Engineer: This site on an FHA domain-containing protein from a Verrucomicrobiota bacterium mixes arginines, acidic groups and hydrophobic side chains, so an antibody Fv faces both charged and greasy surface.

The target is: MAAMSSPGGGQNTGSVDFGSKSDLRPSAPKNARLELVVEGKAFICRDGTIIGLESDLAPEVFKQVPGLEVRHALLGIEQGDWFILTPRNVARPLRLDGVTLPRGERRPLDKVRHHVEFDALRLGLRLSPR

The starting Fv is: VH: QVQLVQSGAEVKKPGSSVKVSCKASGYTFTSHPMHWVRQAPGQGLEWIGYIAPADGYTEYNQNFKDKATITADESTNTAYMELSSLRSEDTAFYFCARLKNGLDYWGQGTTVTVSS VL: DIQLTQSPSSLSASVGDRVTMSCKSSQSSQYLQYLGQILAWYQQKPGKAPKLLIYWASKLYSGVPSRFSGSGSGTDFTLTISSLQPEDIATYYCHQYLMQDTFGGGTKLEIK

The two are predicted to dock like this:
């Protein structure tokens, strides 16, 4: 299984030869500012920011999302690189750029912008120089 | 009220297999992962693995990768753990436990005894 | 691999005492701040299933007496019973599941 599919992931993303061209987003800068974009409003993230019902950012939006976990994902920075971490025990992981996030692993936020989805919930992640 | 009810005690011979059930009630079965935990007599808790019933995802402790198989049946709200190639050191209490904020509900435990 | 070391392995105290037990993670990476988000404490009495006391390192589970509290700093986590009661005789386990699932070895608590 590990050799044939993305973690928790979709099929067919690798069958079309657009991989390098389909991801032309610029790389994230080292020590970037990370912003969470919710319904057009941007919120500055800190190391340890939570996406979930306990989020300090845009709590009015997250508290209305059916099935969202209290701590559904964690945003962190390590050696100047941002990542998203999904706790092992979430019932249904978020999707990052169309790919279901693996449980219990850090995934790099290595582009200047990313898209996060959970059912109808849509979030932006924007990385910019300070 | 959330409740997890496990199948009854089992006495097995070495080399055989056993399938322990854990029937859930009082919550939406697919909303929370189900864990399996072993406790040998007089010993501590040992994590076996879990299933996320919403998408069928499973993960196992490396020590149980070739020993345990965890499944779920959404139509009966029941999780299962099958242990294969039983040996005497598999004699233990086996618990299912639901994860929400921590393992907040546990089954009553199932004793599996492996003896010749 | 993350290992959780609980100490002491056994503990004896009198009713009314403040009791403290430790759970230390072998994790040495920059993930230390996240360990406190995904750590739980359980109480287990002989012949019974464990019961959740504390989740997310410091959050008291519903119905658990307020004499129980949890805290953590870096790799070190502590369960505290502020005034020990006779019914607190049990073995206590810590459990982490952020990146790996593991239990500590337990602390057996007895009343003098």
């Amino acid at each position: 299984m590990a050799a044939m599919s993305s973690p928790g992931g979709g099929q067919n993303t690798g069958s079309v030869d657009f991989g390098s061209k389909s991801d032309l987003r610029p790389s994230a800068p080292k020590n970037a500012r990370l912003e969470l974009v919710v319904e057009g409003k941007a919120f500055i993230c800190r190391d340890g920011t939570i996406i979930g019902l306990e989020s300090d950012l845009a709590p009015e939006v997250f508290k209305q999302v059916p099935g969202l976990e209290v701590r559904h994902a964690l945003l962190g920075i390590e050696q100047g690189d941002w990542f998203i971490l999904t706790p092992r025990n979430v019932a249904r992981p978020l999707r990052l750029d169309g790919v279901t996030l693996p449980r219990g692993e850090r995934r790099p936020l290595d582009k200047v912008r990313h898209h996060v989805e959970f059912d109808a919930l849509r979030l932006g992640l924007r990385l910019s120089p300070r | 009220q959330v409740q997890l009810v496990q199948s009854g005690a089992e006495v097995k011979k070495p080399g055989s297999s056993v399938k322990v059930s854990c029937k859930a009630s009082g919550y939406t079965f697919t909303s929370h992962p189900m864990h399996w935990v072993r406790q040998a007599p007089g010993q501590g808790l040992e994590w076996i693995g879990y299933i996320a019933p919403a998408d069928g995802y499973t993960e196992y402790n490396q020590n149980f990768k070739d020993k345990a198989t965890i499944t779920a049946d959404e139509s009966t709200n029941t999780a299962y753990m099958e242990l294969s190639s039983l040996r005497s050191e598999d004699t233990a209490f086996y618990f299912c436990a639901r994860l929400k904020n921590g393992l907040d509900y546990w089954g009553q435990g199932t004793t599996v005894t492996v003896s010749s | 691999d993350i290992q959780l070391t609980q100490s002491p392995s056994s503990l004896s105290a009198s009713v009314g005492d403040r009791v403290t037990m430790s759970c230390k993670s072998s994790q040495s990476s920059q993930y230390l701040q996240y360990l406190g988000q995904i750590l739980a404490w359980y109480q287990q009495k002989p012949g019974k299933a464990p019961k959740l006391l504390i989740y997310w390192a410091s959050k008291l589970y519903s119905g658990v007496p307020s004499r129980f509290s949890g805290s953590g700093s870096g790799t070190d986590f502590t369960l505290t019973i502020s005034s020990l009661q006779p019914e607190d005789i049990a073995t206590y386990y810590c459990h982490q599941y952020l990146m790996q699932d593991t239990f500590g070895g337990g602390t057996k608590l007895e009343i003098k």

Analyst: All structures and binding outcomes here are computed, not measured. Numbering is sequential along each chain. Binder residues carry VH or VL, and the rest are the target's.

Engineer: Which way does binding move with glutamate in place of VH Ser31 and valine in place of VH Ala52?

Analyst: Sharply downward, in the prediction. VH Ser31 only grazes Glu69 and Ala91, and VH Ala52 grazes Ala91 and Arg103. Larger side chains may not fit, but the mutant has no reliable pose, and neither mutation can be blamed alone.

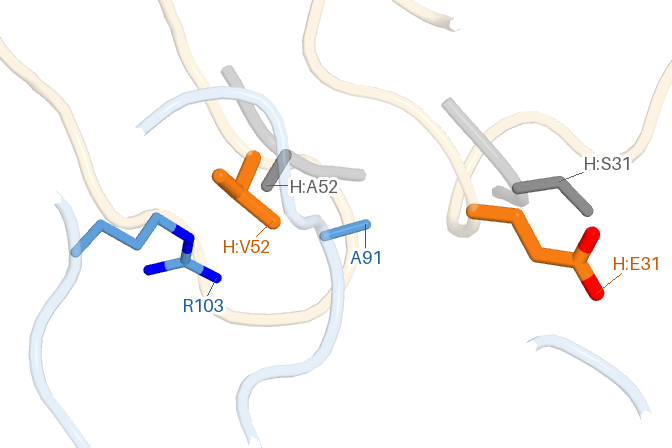
Glutamate in place of VH Ser31 and valine in place of VH Ala52 near Ala91 and Arg103, with old side chains gray, new ones orange and target residues blue. The close-ups each come from a single predicted structure, whose polar contacts are dashed; a bond that most other predictions lack is treated as absent in the text.

Engineer: Does leucine in place of VH Tyr50 give the target a stronger partner than the starting design?

Analyst: No, a roughly equivalent one is predicted. The tyrosine lies against Arg88 and hydrogen-bonds to its backbone, while leucine hardly reaches it, so those contacts seem dispensable.

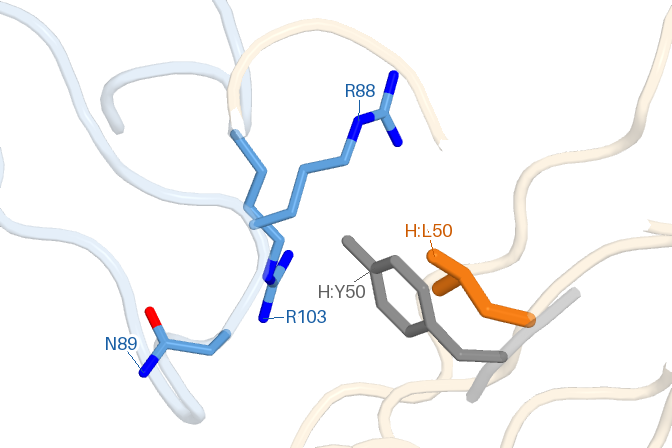
Leucine in place of VH Tyr50, near Arg88, Asn89 and Arg103.

Engineer: State whether serine in place of VH Pro33, with tyrosine in place of VL Gln37, is favourable for binding.

Analyst: Strongly unfavourable, as modelled. The proline rests on Asn89, and the glutamine touches Leu74 while its backbone hydrogen-bonds to Arg71. The mutant cannot be placed with confidence, leaving the cause open.

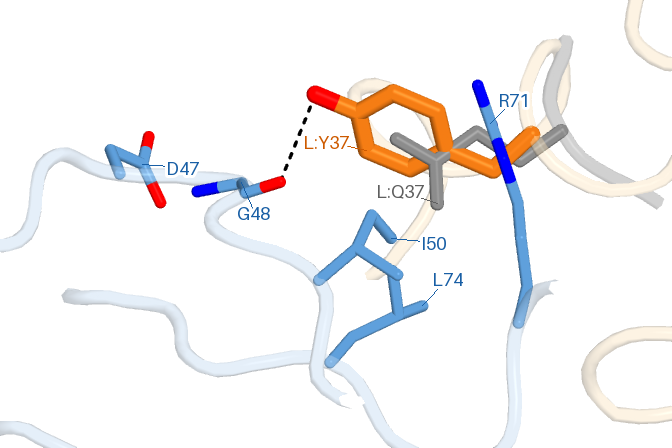
Tyrosine in place of VL Gln37, near Arg71 and Leu74.

Engineer: Where does binding go with arginine in place of VL Trp56?

Analyst: Predicted binding falls steeply. The tryptophan lies against Arg71, so the mutation probably trades a flat supporting ring for charge repulsion, though no dependable pose shows this.

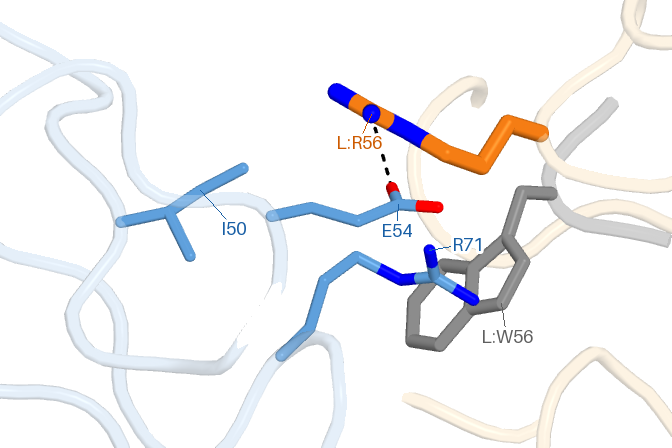
Arginine in place of VL Trp56, near Ile50, Glu54 and Arg71.

Engineer: Does lysine in place of VL Gln30 make a stronger partner?

Analyst: Yes, a stronger one is predicted. The glutamine touches Glu78 and hydrogen-bonds to the Gln79 backbone. Lysine instead forms a salt bridge with Asp47 and a hydrogen bond to the Ile77 backbone, so charge pairing plausibly helps. VL Tyr31 gains contacts with Glu78 and Leu85, while VL Ile38 leaves Pro87. This becomes the best design so far.

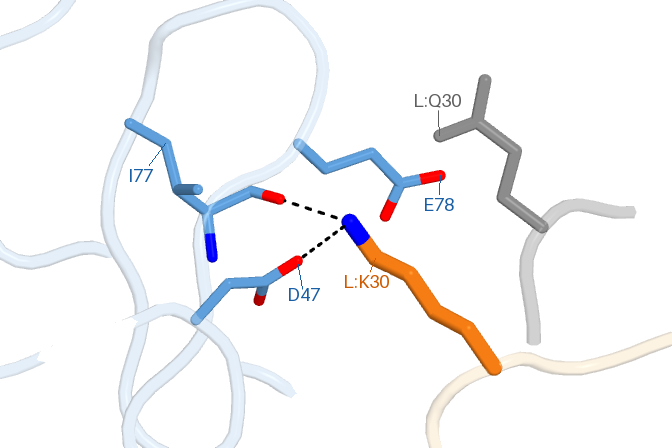
Lysine in place of VL Gln30, near Asp47, Ile77 and Glu78, with the old binder overlaid on the new pose.

Engineer: Is tyrosine in place of VL Asp101 favourable or unfavourable?

Analyst: Very unfavourable, by the computation. The aspartate forms a salt bridge with Arg88, which a bulky neutral ring cannot replace. That loss may be why no trustworthy pose emerges.

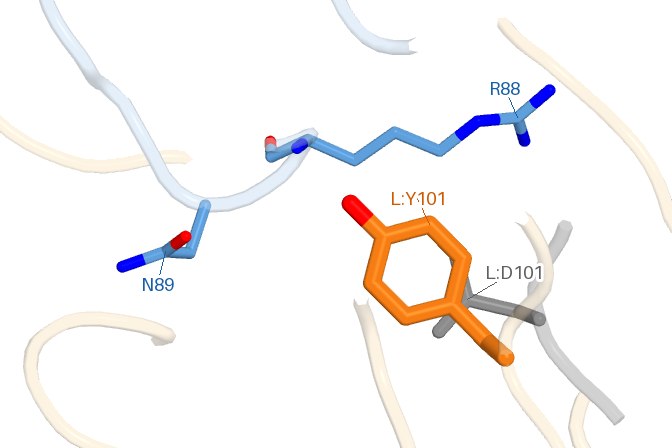
Tyrosine in place of VL Asp101, near Arg88 and Asn89.

Engineer: Which direction does binding take with tryptophan in place of VL Tyr31 and asparagine in place of VL Gln37?

Analyst: Upward, in the model, and both carry forward. The tyrosine hydrogen-bonds to Glu78 and Arg106 and sits against Phe83, Leu85 and Arg106. Tryptophan gives up those hydrogen bonds but spreads across all four residues and Leu74, suggesting a broad ring suits these strands. Neither residue at VL 37 holds a steady contact here, though this mutant cannot separate the two mutations.

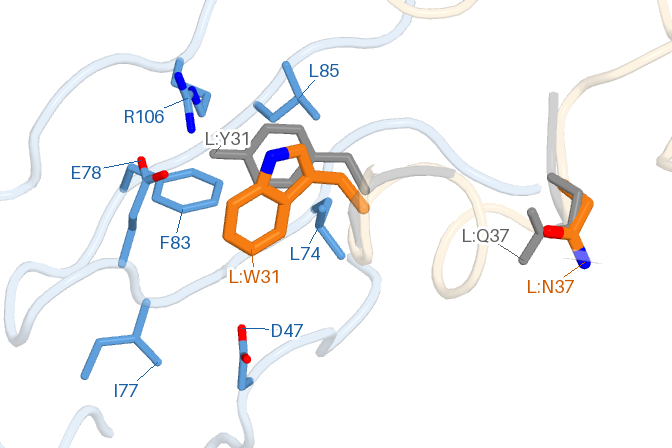
Tryptophan in place of VL Tyr31 and asparagine in place of VL Gln37, near Leu74, Phe83, Leu85 and Arg106.

Engineer: Does methionine in place of VH Ala54 give a stronger partner than the best design so far?

Analyst: No, a weaker one is expected. Both side chains rest against Arg92, so the contacts don't explain the drop.

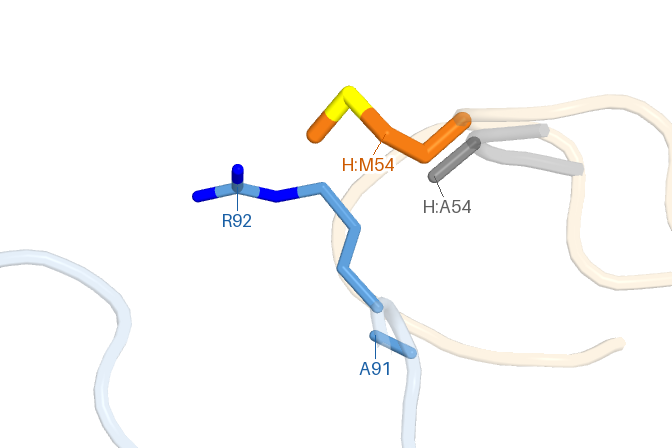
Methionine in place of VH Ala54, near Ala91 and Arg92.

Engineer: State whether putting glutamine back in place of VL Lys30 is favourable.

Analyst: Unfavourable for predicted binding. The links to Asp47 and Ile77 vanish, glutamine finds no lasting partner, and VL Tyr34 comes off Leu74. This supports the value of lysine here.

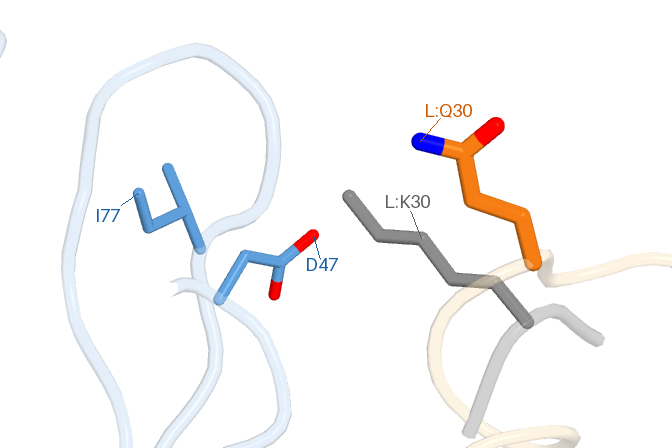
Glutamine in place of VL Lys30, near Asp47 and Ile77.

Engineer: How does binding move with serine in place of VH Leu99?

Analyst: It stays about flat in the prediction. Leucine leans on Asn89 and serine merely brushes it, so greasy bulk against this polar residue apparently adds little.

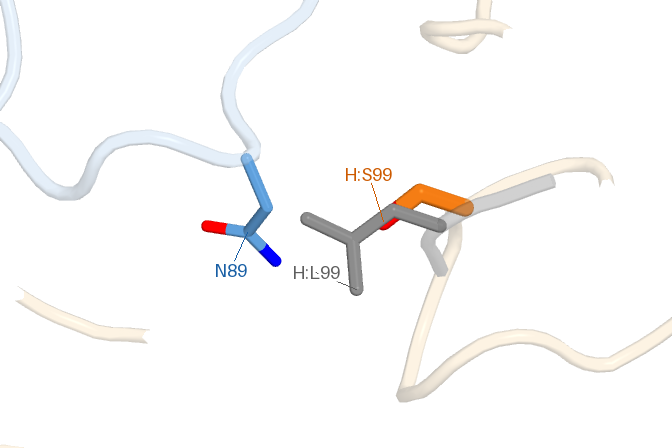
Serine in place of VH Leu99, beside Asn89.

Engineer: Do glutamine in place of VL Lys30 and tyrosine in place of VL Trp31 together make a stronger partner?

Analyst: No, a weaker one, as computed. Glutamine only skims Asp47, losing the salt bridge and the Ile77 bond. Tyrosine keeps Leu85 and Arg106 but drops Leu74, Glu78 and Phe83, and VL Leu35 loses Arg71 and Pro87. Both mutations may contribute.

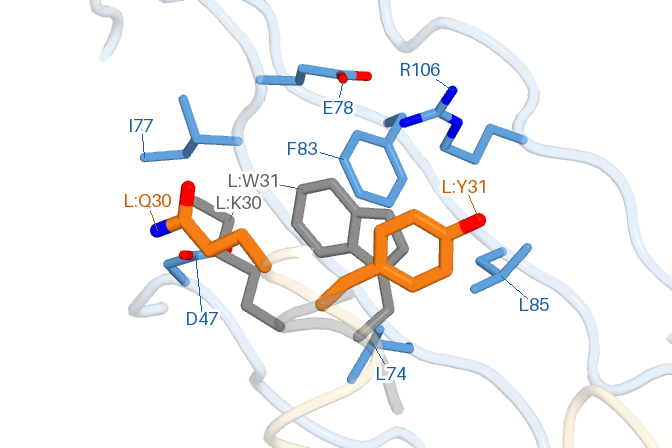
Glutamine in place of VL Lys30 and tyrosine in place of VL Trp31, near Asp47, Phe83, Leu85 and Arg106.

Engineer: Is tyrosine in place of VL Ile38 favourable or unfavourable?

Analyst: Favourable in the prediction, and it joins the best design so far. The isoleucine has no steady contact, whereas tyrosine reaches Pro87, and aromatic rings often stack well on proline. VH His35 also gains a hydrogen bond to Asn89. These gains seem to outweigh losing the VH Glu59 salt bridge to Arg88, the VL Tyr34 hydrogen bond to Asp47 and the VL Leu35 contact with Pro87.

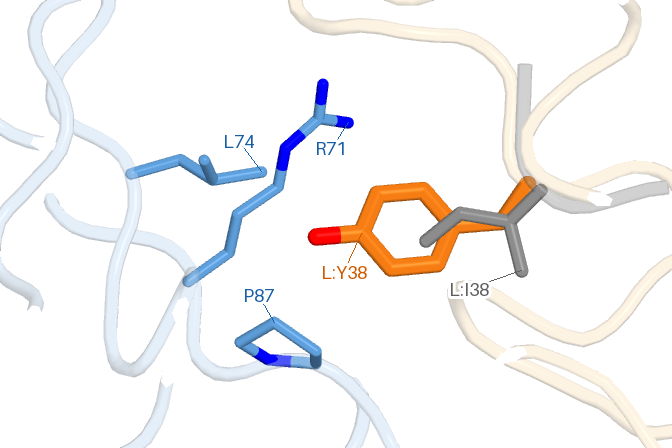
Tyrosine in place of VL Ile38, near Arg71, Leu74 and Pro87.

Engineer: Which way does binding go with methionine in place of VL Trp31 and histidine in place of VL Asp101?

Analyst: Far downward, as modelled. Methionine holds Leu85 and Arg106 but not Phe83, and histidine touches Arg88 without a salt bridge. Among other shifts, VH His35 releases Asn89, while VH Glu59 regains Arg88 and VL Tyr34 meets Phe83, apparently without compensating. Either mutation could drive the loss.

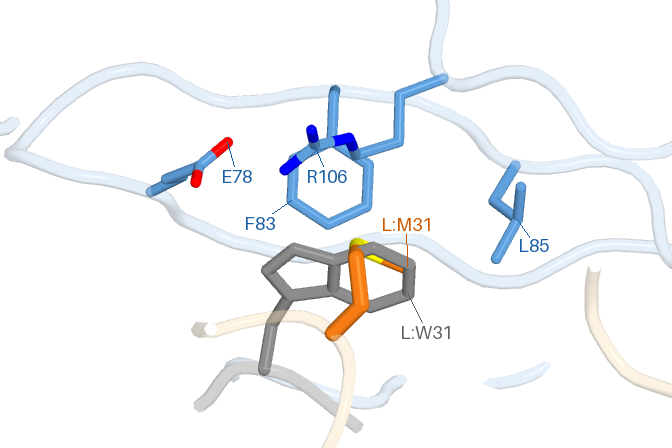
Methionine in place of VL Trp31, near Phe83, Leu85 and Arg106.

Engineer: Does the target get a stronger partner with glutamate in place of VL Tyr97 and valine in place of VL Met99?

Analyst: No, a much weaker one is predicted. The tyrosine's backbone hydrogen-bonds to Asn89, and the methionine covers Leu85 and Gly104. Both replacements instead bond to Arg88 through their backbones. VH Glu59 regains Arg88, but VL Leu98 loses Leu85 and its own backbone pairing with Arg88. The loop seems to sit less well, though neither mutation is isolated.

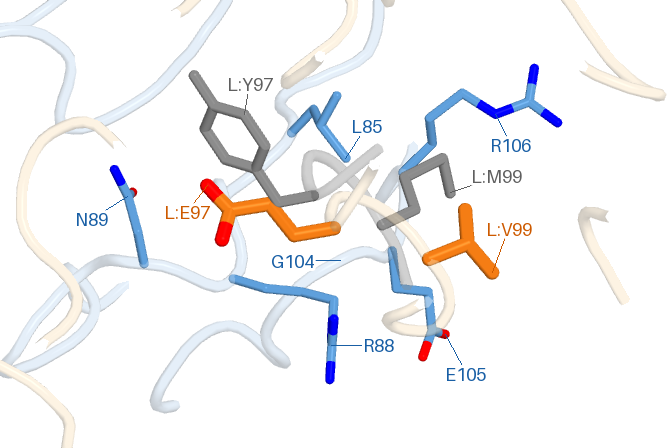
Glutamate in place of VL Tyr97 and valine in place of VL Met99, near Leu85, Arg88, Asn89 and Gly104.

Engineer: State whether tyrosine in place of VL Trp31, on its own, is favourable.

Analyst: Highly unfavourable, the model says. Tyrosine keeps Arg106 and adds a hydrogen bond to it, but leaves Phe83 and Leu85. VL Asn37 picks up Arg71, while VH His35 loses Asn89 and VL Leu35 loses Leu74. Hydrophobic coverage appears to be worth more here than the new polar contacts.

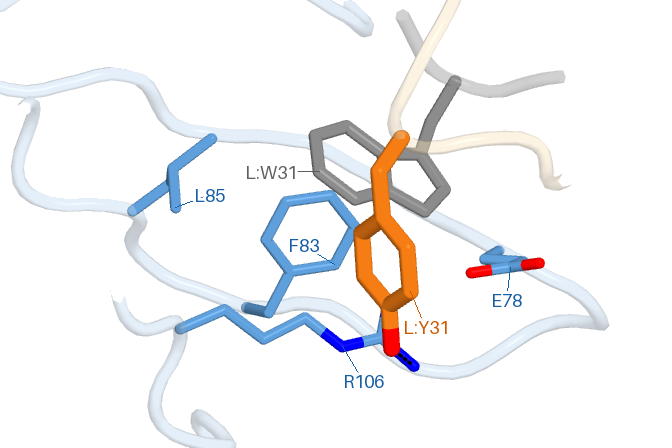
Tyrosine in place of VL Trp31, near Phe83, Leu85 and Arg106.

Engineer: Where does binding move with valine in place of VL Tyr38?

Analyst: Steeply downward, in the prediction. Valine makes no stable contact, presumably being too short to reach Pro87. The contacts lost when tyrosine arrived return, but VH His35 lets go of Asn89 and VL Leu98 of Leu85.

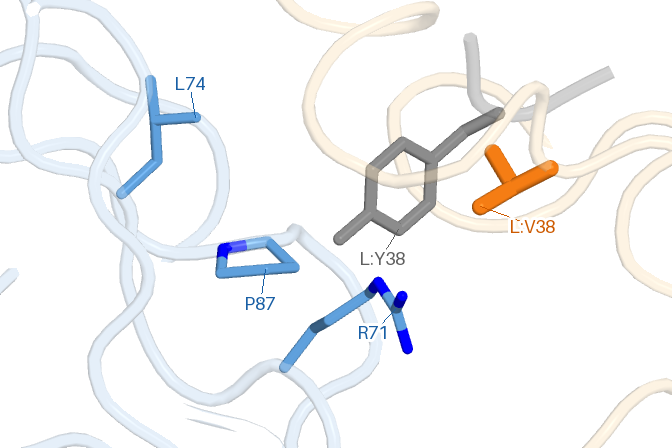
Valine in place of VL Tyr38, near Arg71, Leu74 and Pro87.

Engineer: Which design is best overall?

Analyst: The one with VL Lys30, VL Trp31, VL Asn37 and VL Tyr38. It is predicted to bind far better than the start, with a confidently modelled interface.

Its sequence is: VH: QVQLVQSGAEVKKPGSSVKVSCKASGYTFTSHPMHWVRQAPGQGLEWIGYIAPADGYTEYNQNFKDKATITADESTNTAYMELSSLRSEDTAFYFCARLKNGLDYWGQGTTVTVSS VL: DIQLTQSPSSLSASVGDRVTMSCKSSQSSKWLQYLGNYLAWYQQKPGKAPKLLIYWASKLYSGVPSRFSGSGSGTDFTLTISSLQPEDIATYYCHQYLMQDTFGGGTKLEIK

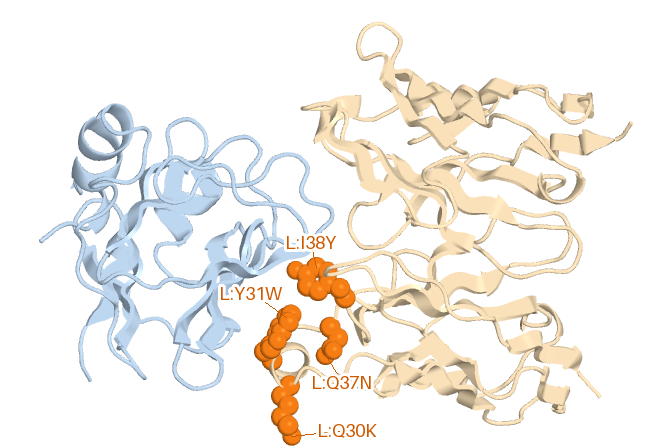
The final complex, with the target pale blue, the binder pale orange and side chains that differ from the start as orange spheres.

Engineer: What does this target want from a binder?

Analyst: The predictions favour large aromatics: tryptophan at VL 31 over Phe83, Leu85 and Arg106, tyrosine at VL 38 on Pro87, and tryptophan at VL 56 against Val70 and Arg71. They favour aspartate at VL 101 for Arg88, with VL Tyr97, VL Leu98 and VL Met99 supplying backbone bonds and hydrophobic cover between them. Lysine is preferred to glutamine at VL 30, although its Asp47 bridge is not among the final contacts.

VH 50 tolerates leucine and VH 99 serine, but VH 54 prefers alanine to methionine. The predictions argue against shrinking VL 31 or VL 38, putting a positive charge at VL 56, or removing the acid at VL 101.